# Interface chemistry of a minibinder against a DUF4279 protein

The site on this DUF4279 domain-containing protein from Verrucomicrobiaceae posed a problem of mixed chemistry. Its strands placed nonpolar side chains among many acidic groups and a few basic ones, so a binder had to cover hydrophobic surface without burying unpaired charges. The starting point was a helical minibinder of 66 residues. All structures and outcomes described here were computed, not measured, with each design judged at its modelled interface.

Target sequence: MPIEFLNADLEITSSEDLEPIRSAFAPYGHRFSEMCCVQNGPGSYFARFEIHLDDERDDHDADMKIQAFCDAIAELQGPARQAWDHATRRVIDLGYQSDNHCAPFSDSLSLDALRRMESLRIELALTIYPQEIRNNPS

Starting binder: KLKEAAEAVKELVEALKEKYGKGGDGTFDPKTEKIMSAELLRFIREHKLKPKRELFKVFVEVLRKQ

Computed backbone of the complex, before any changes:
Amino acid sequence: MPIEFLNADLEITSSEDLEPIRSAFAPYGHRFSEMCCVQNGPGSYFARFEIHLDDERDDHDADMKIQAFCDAIAELQGPARQAWDHATRRVIDLGYQSDNHCAPFSDSLSLDALRRMESLRIELALTIYPQEIRNNPS
Amino acid sequence: KLKEAAEAVKELVEALKEKYGKGGDGTFDPKTEKIMSAELLRFIREHKLKPKRELFKVFVEVLRKQ
């Protein structure tokens, strides 16, 4: 089966509480899934969100999901914006399903998406999931 | 429909929890959780399930249960 884009995750690492960001995202309702928002230790906080778009083609498009994350982040104000600005790391992680063929795979991001990520100080990450996760009983 | 999908997701998550095991405090390593959520997303797509957000909520709820 071909390589396939799965989802985009927003990951935030900080020395400060991320509750203001969690609260700011809550009005987006079903667009955001809070996968976790935890304190890993003294002064160590981590949050991960996945995004869901209503249009099915957009929901399978990495650029559109990046744009949707950037829209939400650009609206942050007050304590939530401070929490964003003070984060030690901000990542959008694009997840892809690998295949077992040697054919080239291409995906692209628009210049606008890249400029928005840079202005919001967001790093890009890629996670490629092997086929073995699904088929590995041993 | 939603009830049936939710039950299937519960079964999937319970199987994933058994496969990957917990840490000492009953939680999963964040990298392992990412793998498990990727398996959920593939399951959703293979079965053409529509209420993706609700199924992710079920995933998180079952994952966090003791």

Each round changed the parent, meaning the best binder design up to that point.

## Round 1: E39L + R42Y

Binder Arg42, on helix 2, lay against target Gln97 and hydrogen-bonded to it, while binder Glu39 had no regular partner. The variant ranked far worse and was dropped. It could not be placed reliably on the target. Losing the Gln97 bond may have mattered, but the two changes were not separated.

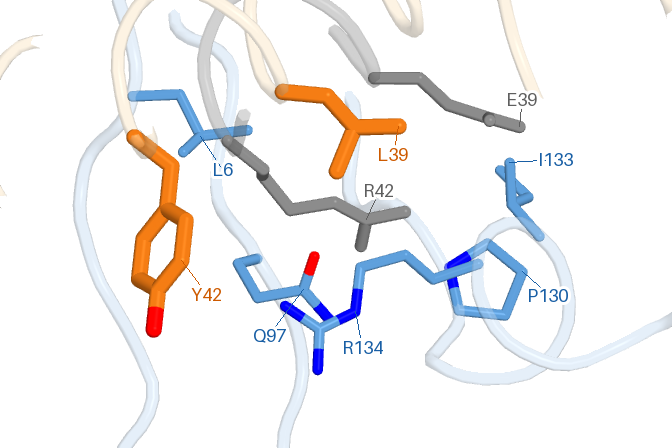
R42Y + E39L overlaid on the parent's pose near target Leu6, Gln97 and Arg134, with old side chains gray, new ones orange and target residues blue. Dashes in these pictures mark polar contacts in a single prediction; the text follows the consensus of the predictions, so the two can differ.

## Round 2: V60L

On helix 3, binder Val60 rested against target Met35. With leucine there, predicted affinity was essentially unchanged, and the parent was retained. Leu60 met the same methionine, suggesting that either aliphatic side chain could cover it. New contacts elsewhere, including a salt bridge from binder Lys50 to target Glu56, brought no net advantage.

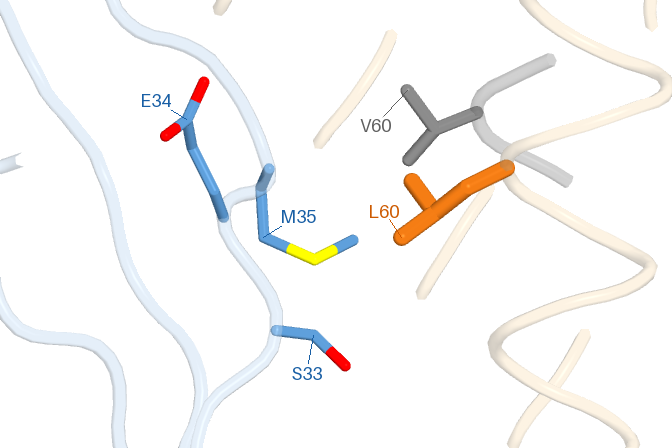
V60L beside target Ser33, Glu34 and Met35.

## Round 3: A38G + F56W

Binder Ala38 sat against target Tyr129, and binder Phe56 lay among target Ser33, Met35, Glu50 and His52. The pair made a far poorer predicted binder and was discarded. No dependable binding mode emerged. Glycine may have loosened helix 2, or the larger indole may have fitted badly.

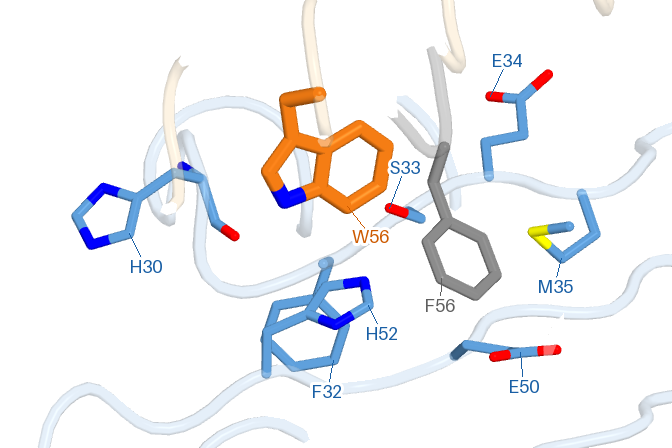
F56W superimposed on the parent's pose, with target Ser33, Met35, Glu50 and His52.

## Round 4: E39D

This change shortened binder Glu39, which made no lasting target contact, while preserving its charge. Predicted affinity fell sharply, so the parent stood. The variant's placement was uncertain, and contacts did not explain the loss. Aspartate's low helix propensity was one possible cause.

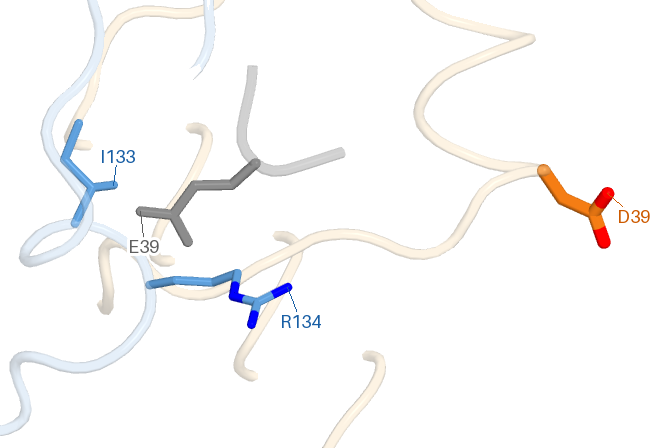
E39D laid over the parent's pose near target Ile133 and Arg134.

## Round 5: K19N + E46Y

Binder Lys19, on helix 1, only grazed target Ile133, and binder Glu46, on helix 2, had no consistent partner. The design ranked far worse and was set aside. It gave no trustworthy complex, and the sparse original contacts offered no explanation.

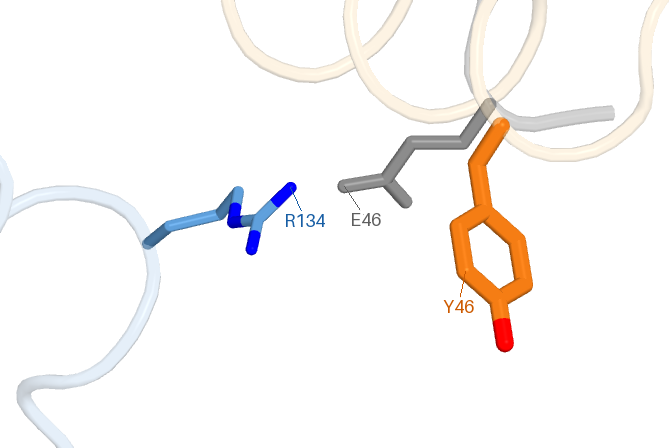
E46Y overlaid on the parent's pose near target Arg134.

## Round 6: K34H + A38I

Binder Lys34 formed salt bridges with target Glu11 and Asp93 and lay along target Arg48 and Tyr129. Binder Ala38 touched the same tyrosine. Replacing both caused a large fall in predicted affinity, and neither change was kept. The binding geometry was left in doubt. Histidine, shorter and mostly neutral, probably could not serve both acids, and isoleucine may have crowded the tyrosine.

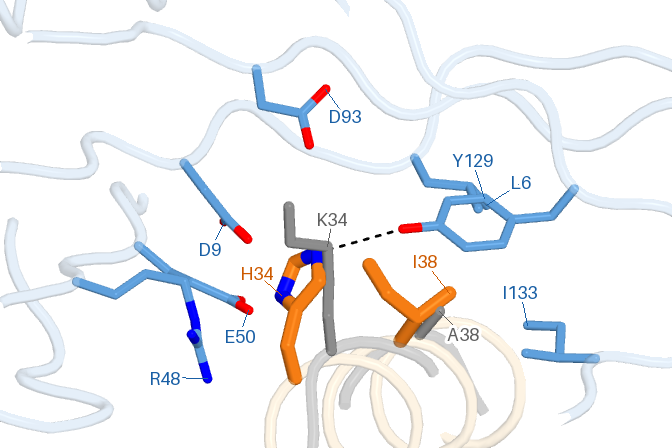
K34H + A38I with target Asp9, Arg48, Asp93 and Tyr129.

## Round 7: E33V

Binder Glu33, early in helix 2, made only glancing contact with target Arg48. The valine variant ranked better and became the parent.

Val33 settled against target Met35, and exchanging a poorly paired charge for a nonpolar contact plausibly accounted for the gain. Binder Pro30 also reached target Cys36, while binder Lys34 hydrogen-bonded to target Thr127 but approached the positive charge of target Arg48. In return, binder Ser37 lost its bond to target Glu50, and binder Val60 and Arg64 lost their contacts with target Met35.

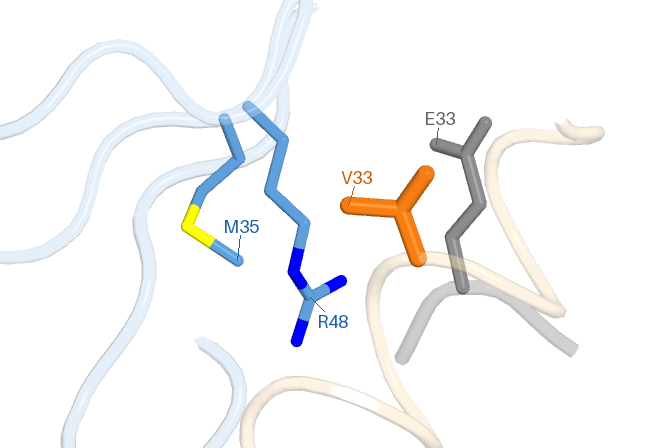
E33V beside target Met35 and Arg48.

## Round 8: F28E

Binder Phe28 occupied the loop before helix 2 and had no sustained contact with the target. Glutamate there gave a far poorer predicted binder, which was dropped. No reliable complex was found, and no direct contact accounted for the result. The ring may have supported the binder's own fold, or added negative charge may have suited the acidic target poorly.

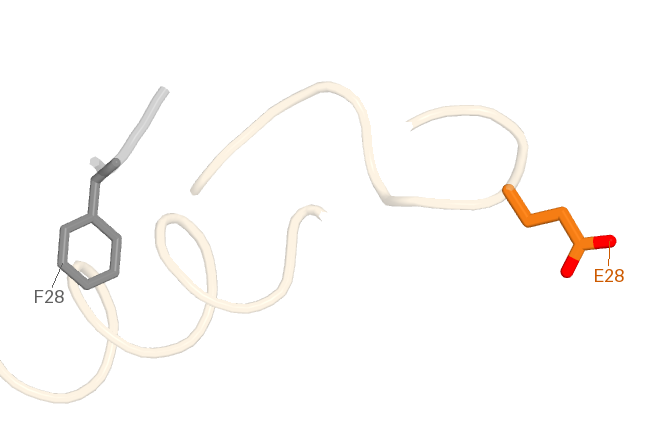
F28E on the parent's pose, with no target residue near enough to draw.

## Round 9: A38S + F56Y

Each change added a hydroxyl: one to binder Ala38, against target Tyr129, and one to binder Phe56, against target Ser33, Met35, Glu50 and His52. Predicted affinity fell steeply, leaving the parent in place. The variant had no well-defined position on the target. Burying either hydroxyl without a partner could have been costly, but this round could not distinguish them.

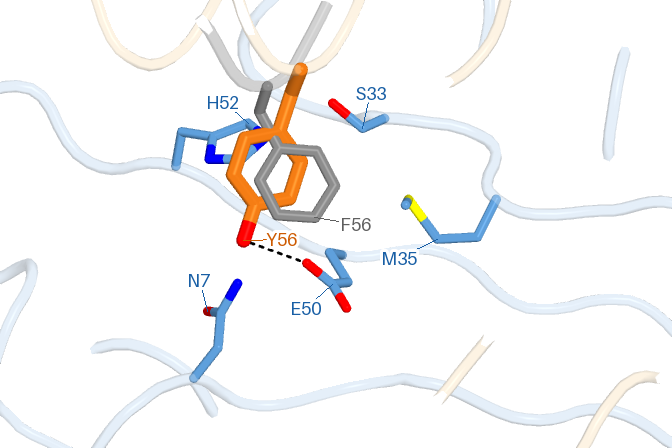
F56Y among target Asn7, Ser33, Met35, Glu50 and His52.

## Round 10: L41R + F43W

Binder Leu41 covered target Leu6 and Asn7, whereas binder Phe43 did not regularly touch the target. The combination ranked worse and was not kept.

Arg41 preserved that packing, formed salt bridges with target Glu50 and Asp59, and hydrogen-bonded to target His52 and the Leu6 backbone. It also came close to target Lys65. Repulsion and the cost of stripping water from arginine may have outweighed the new bonds. Alternatively, Trp43, still without a target partner, may have disturbed the binder's fold.

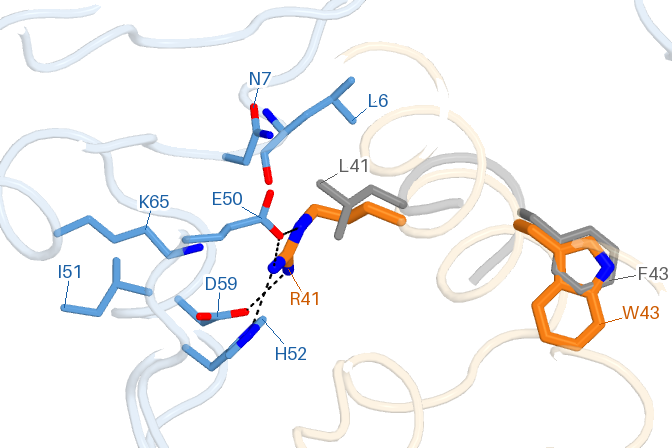
L41R + F43W with target Leu6, Asn7, Glu50, His52, Asp59 and Lys65.

## Round 11: E39D + F56K

Binder Glu39 still lacked a steady partner, and binder Phe56 still lay on the patch around target Met35 and His52. The result was a much poorer predicted binder, and the parent remained. No convincing complex was modelled. Lysine probably replaced the ring's packing poorly, although E39D alone had produced a large loss in round 4.

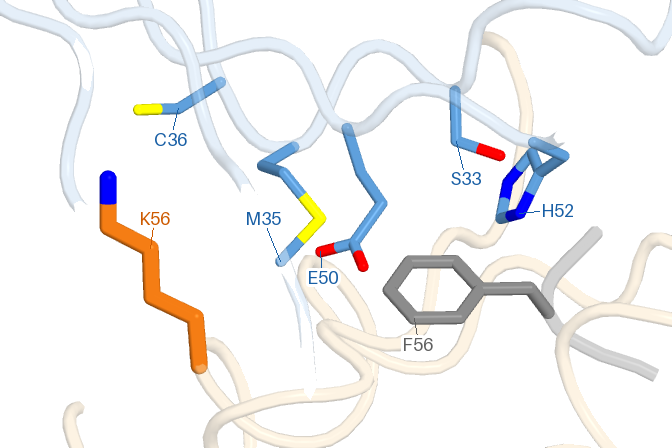
F56K superimposed on the parent's pose near target Met35, Glu50 and His52.

## Round 12: E46M + F56Y

Binder Glu46 brushed target Met1, while binder Phe56 contacted target Ser33, Met35, Glu50 and His52. This variant ranked about level with the parent and did not replace it.

Met46 found no lasting partner. Tyr56 kept the ring's contacts and added a hydrogen bond to target Glu50. Tyrosine therefore appeared tolerable, which pointed to A38S as the likelier cause of the loss in round 9.

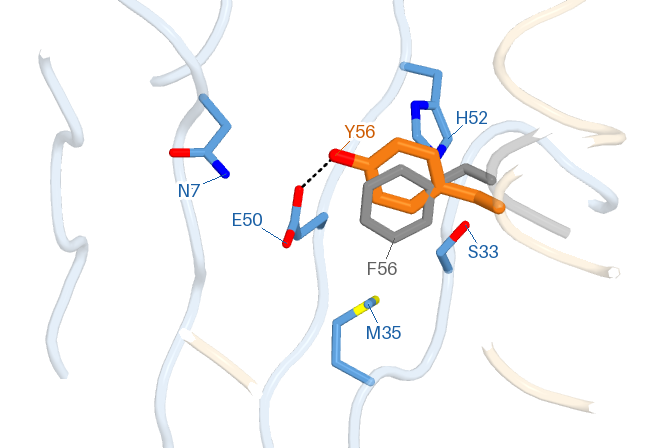
F56Y beside target Ser33, Met35, Glu50 and His52.

## Round 13: K31E

This change reversed the charge of binder Lys31, a helix 2 residue with no persistent target contact. The variant ranked far worse and was discarded. Its orientation on the target was unresolved, and contacts gave no reason. As in round 8, longer-range repulsion from the acidic surface was a possibility.

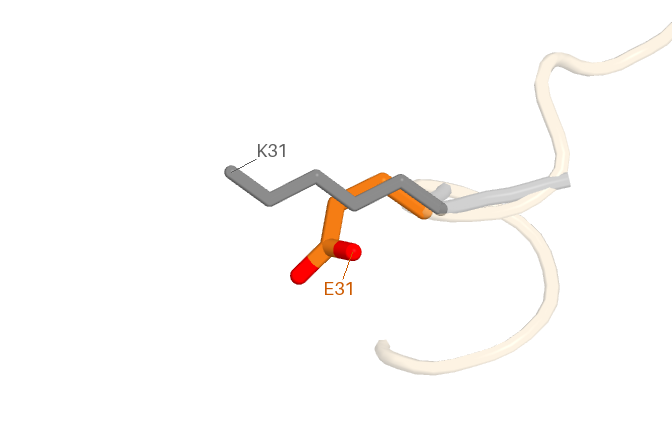
K31E overlaid on the parent's pose, with no target residue within drawing range.

## Round 14: L41K + R64E

Binder Leu41 lay on target Leu6 and Asn7, and binder Arg64 held target Glu34 through a salt bridge and a backbone hydrogen bond. Predicted affinity fell by a wide margin, and both changes were dropped.

Lys41 retained the packing and paired with target Glu50, which also regained its bond to binder Ser37. However, Glu64 had no stable partner, and binder Lys52 lost its contacts with target His52 and Asp59. Placing an acid near target Glu34 may have loosened helix 3, and burying a charge at binder position 41 may again have carried a cost.

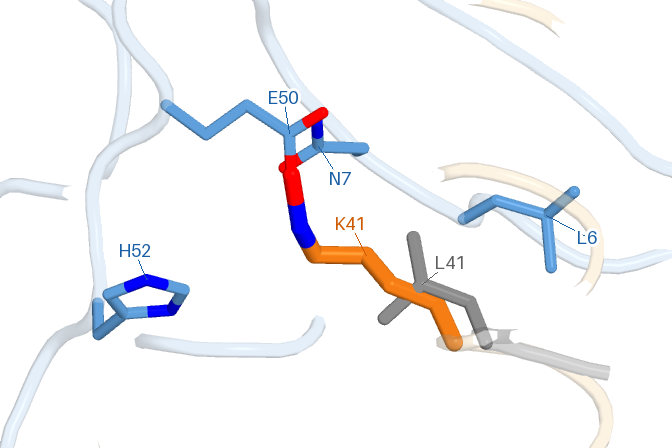
L41K with target Leu6, Asn7, Glu50 and His52.

## Round 15: L12F + R53G

Binder Leu12, on helix 1, had no regular target contact. Binder Arg53, on helix 3, leaned on target His30 and His52 and formed a salt bridge with target Asp54. The pair gave a better predicted binder and was carried forward.

Phe12 did not engage the target either, Gly53 only skimmed target His30, Ser33 and His52, and binder Arg42 lost contact with target Met1. The contacts thus did not explain the gain. Phenylalanine may have improved internal packing, or removing arginine may have let helix 3 sit more easily.

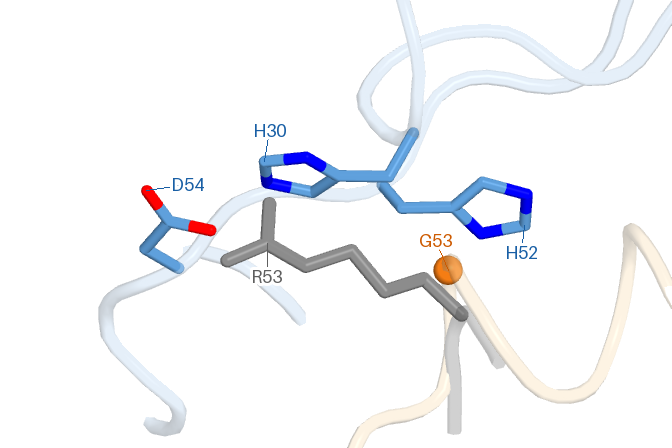
R53G near target His30, His52 and Asp54.

## Round 16: L41Q + V60L

Binder Leu41 still covered target Leu6 and Asn7, while binder Val60 now scarcely reached target Glu34. Predicted affinity rose, and the variant became the parent.

Gln41 kept leucine's contacts, and Leu60 spread over target Ser33 and Met35. Binder Lys34 gained a salt bridge to target Glu11, and binder Ser37 and the Pro30 backbone hydrogen-bonded to target Glu50 and Arg48, respectively. Some contacts disappeared, including that of binder Phe56 with target Ser33. A small reseating of both helices may have helped. V60L had been neutral on an earlier parent, so neither change could be credited alone.

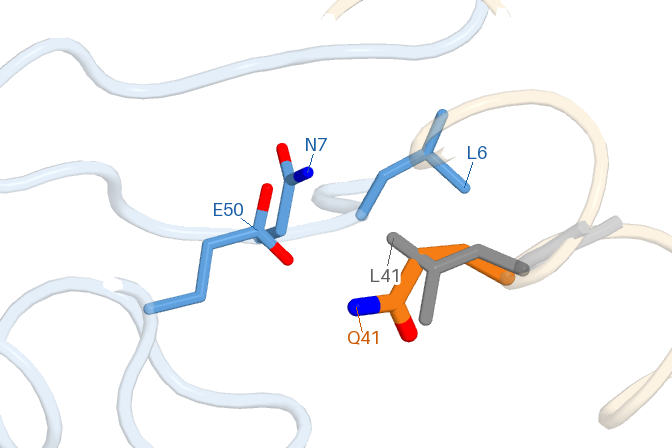
L41Q beside target Leu6, Asn7 and Glu50.

## Round 17: Q41F + R45L

Binder Gln41 rested on target Leu6 and Asn7. Binder Arg45 formed a salt bridge with target Glu4 and hydrogen-bonded to target His60 and the backbone of target Phe5 and Leu6. The double change ranked far worse and was rejected.

Phe41 extended its packing to target Glu50 and His52, but Leu45 touched only target His60. Loss of arginine's polar network was a likely cause, although a ring pressed against the acidic Glu50 could also have contributed.

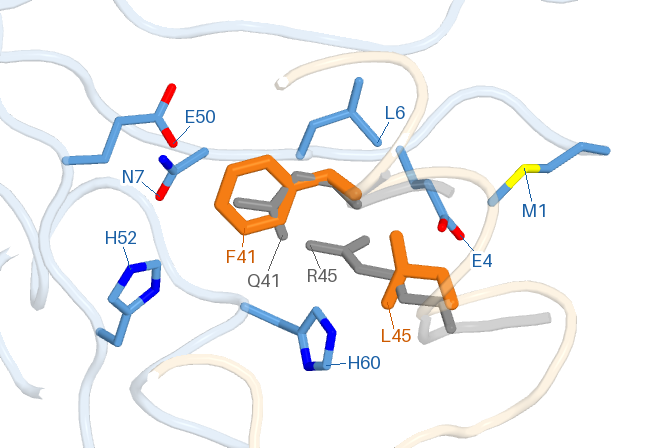
Q41F + R45L with target Glu4, Leu6, Asn7, Glu50, His52 and His60.

## The final design

The best design came from round 16 and carried L12F + E33V + L41Q + R53G + V60L. It ranked far better than the start, and its interface was predicted with confidence.

Final binder: KLKEAAEAVKEFVEALKEKYGKGGDGTFDPKTVKIMSAELQRFIREHKLKPKGELFKVFLEVLRKQ

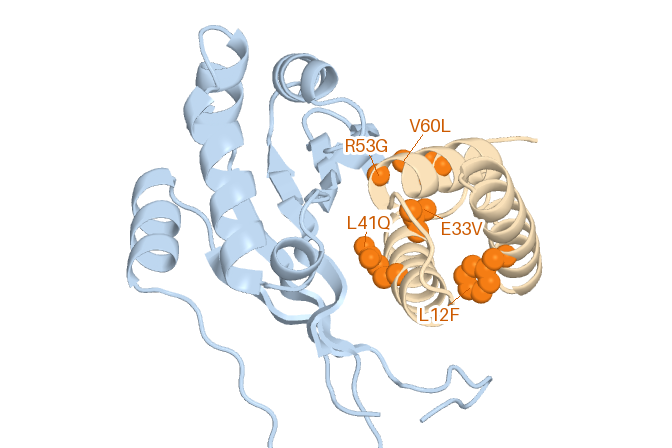
The whole final complex, with the target pale blue, the binder pale orange and side chains that differ from the start as orange spheres.

## What the predictions favored

On binder helix 2, the predictions favored long basic side chains where target acids awaited them: Lys34 against target Glu11 and Asp93, and Arg45 against target Glu4 and the adjoining backbone. Binder Ser37 and Arg42 supplied hydrogen bonds to target Glu50 and Gln97. Binder position 38 appeared to need a small alanine against target Tyr129, and position 41 an uncharged glutamine or leucine over target Leu6 and Asn7.

Around target Met35, the models preferred nonpolar cover from binder Val33, Phe56, Phe59 and Leu60, with tyrosine apparently tolerated at position 56. On either side, binder Lys52 paired with target Asp59, and binder Arg64 bonded to the backbone of target Glu34 and Met35.

The predictions disfavored glutamate at binder positions 28 and 31 and aspartate at 39, even though the original residues had no steady target contact. With less certainty, because the changes came in pairs, they also argued against a positive charge at 41, tryptophan or lysine at 56, an acid at 64, and replacement of binder Lys34, Ala38 or Arg45.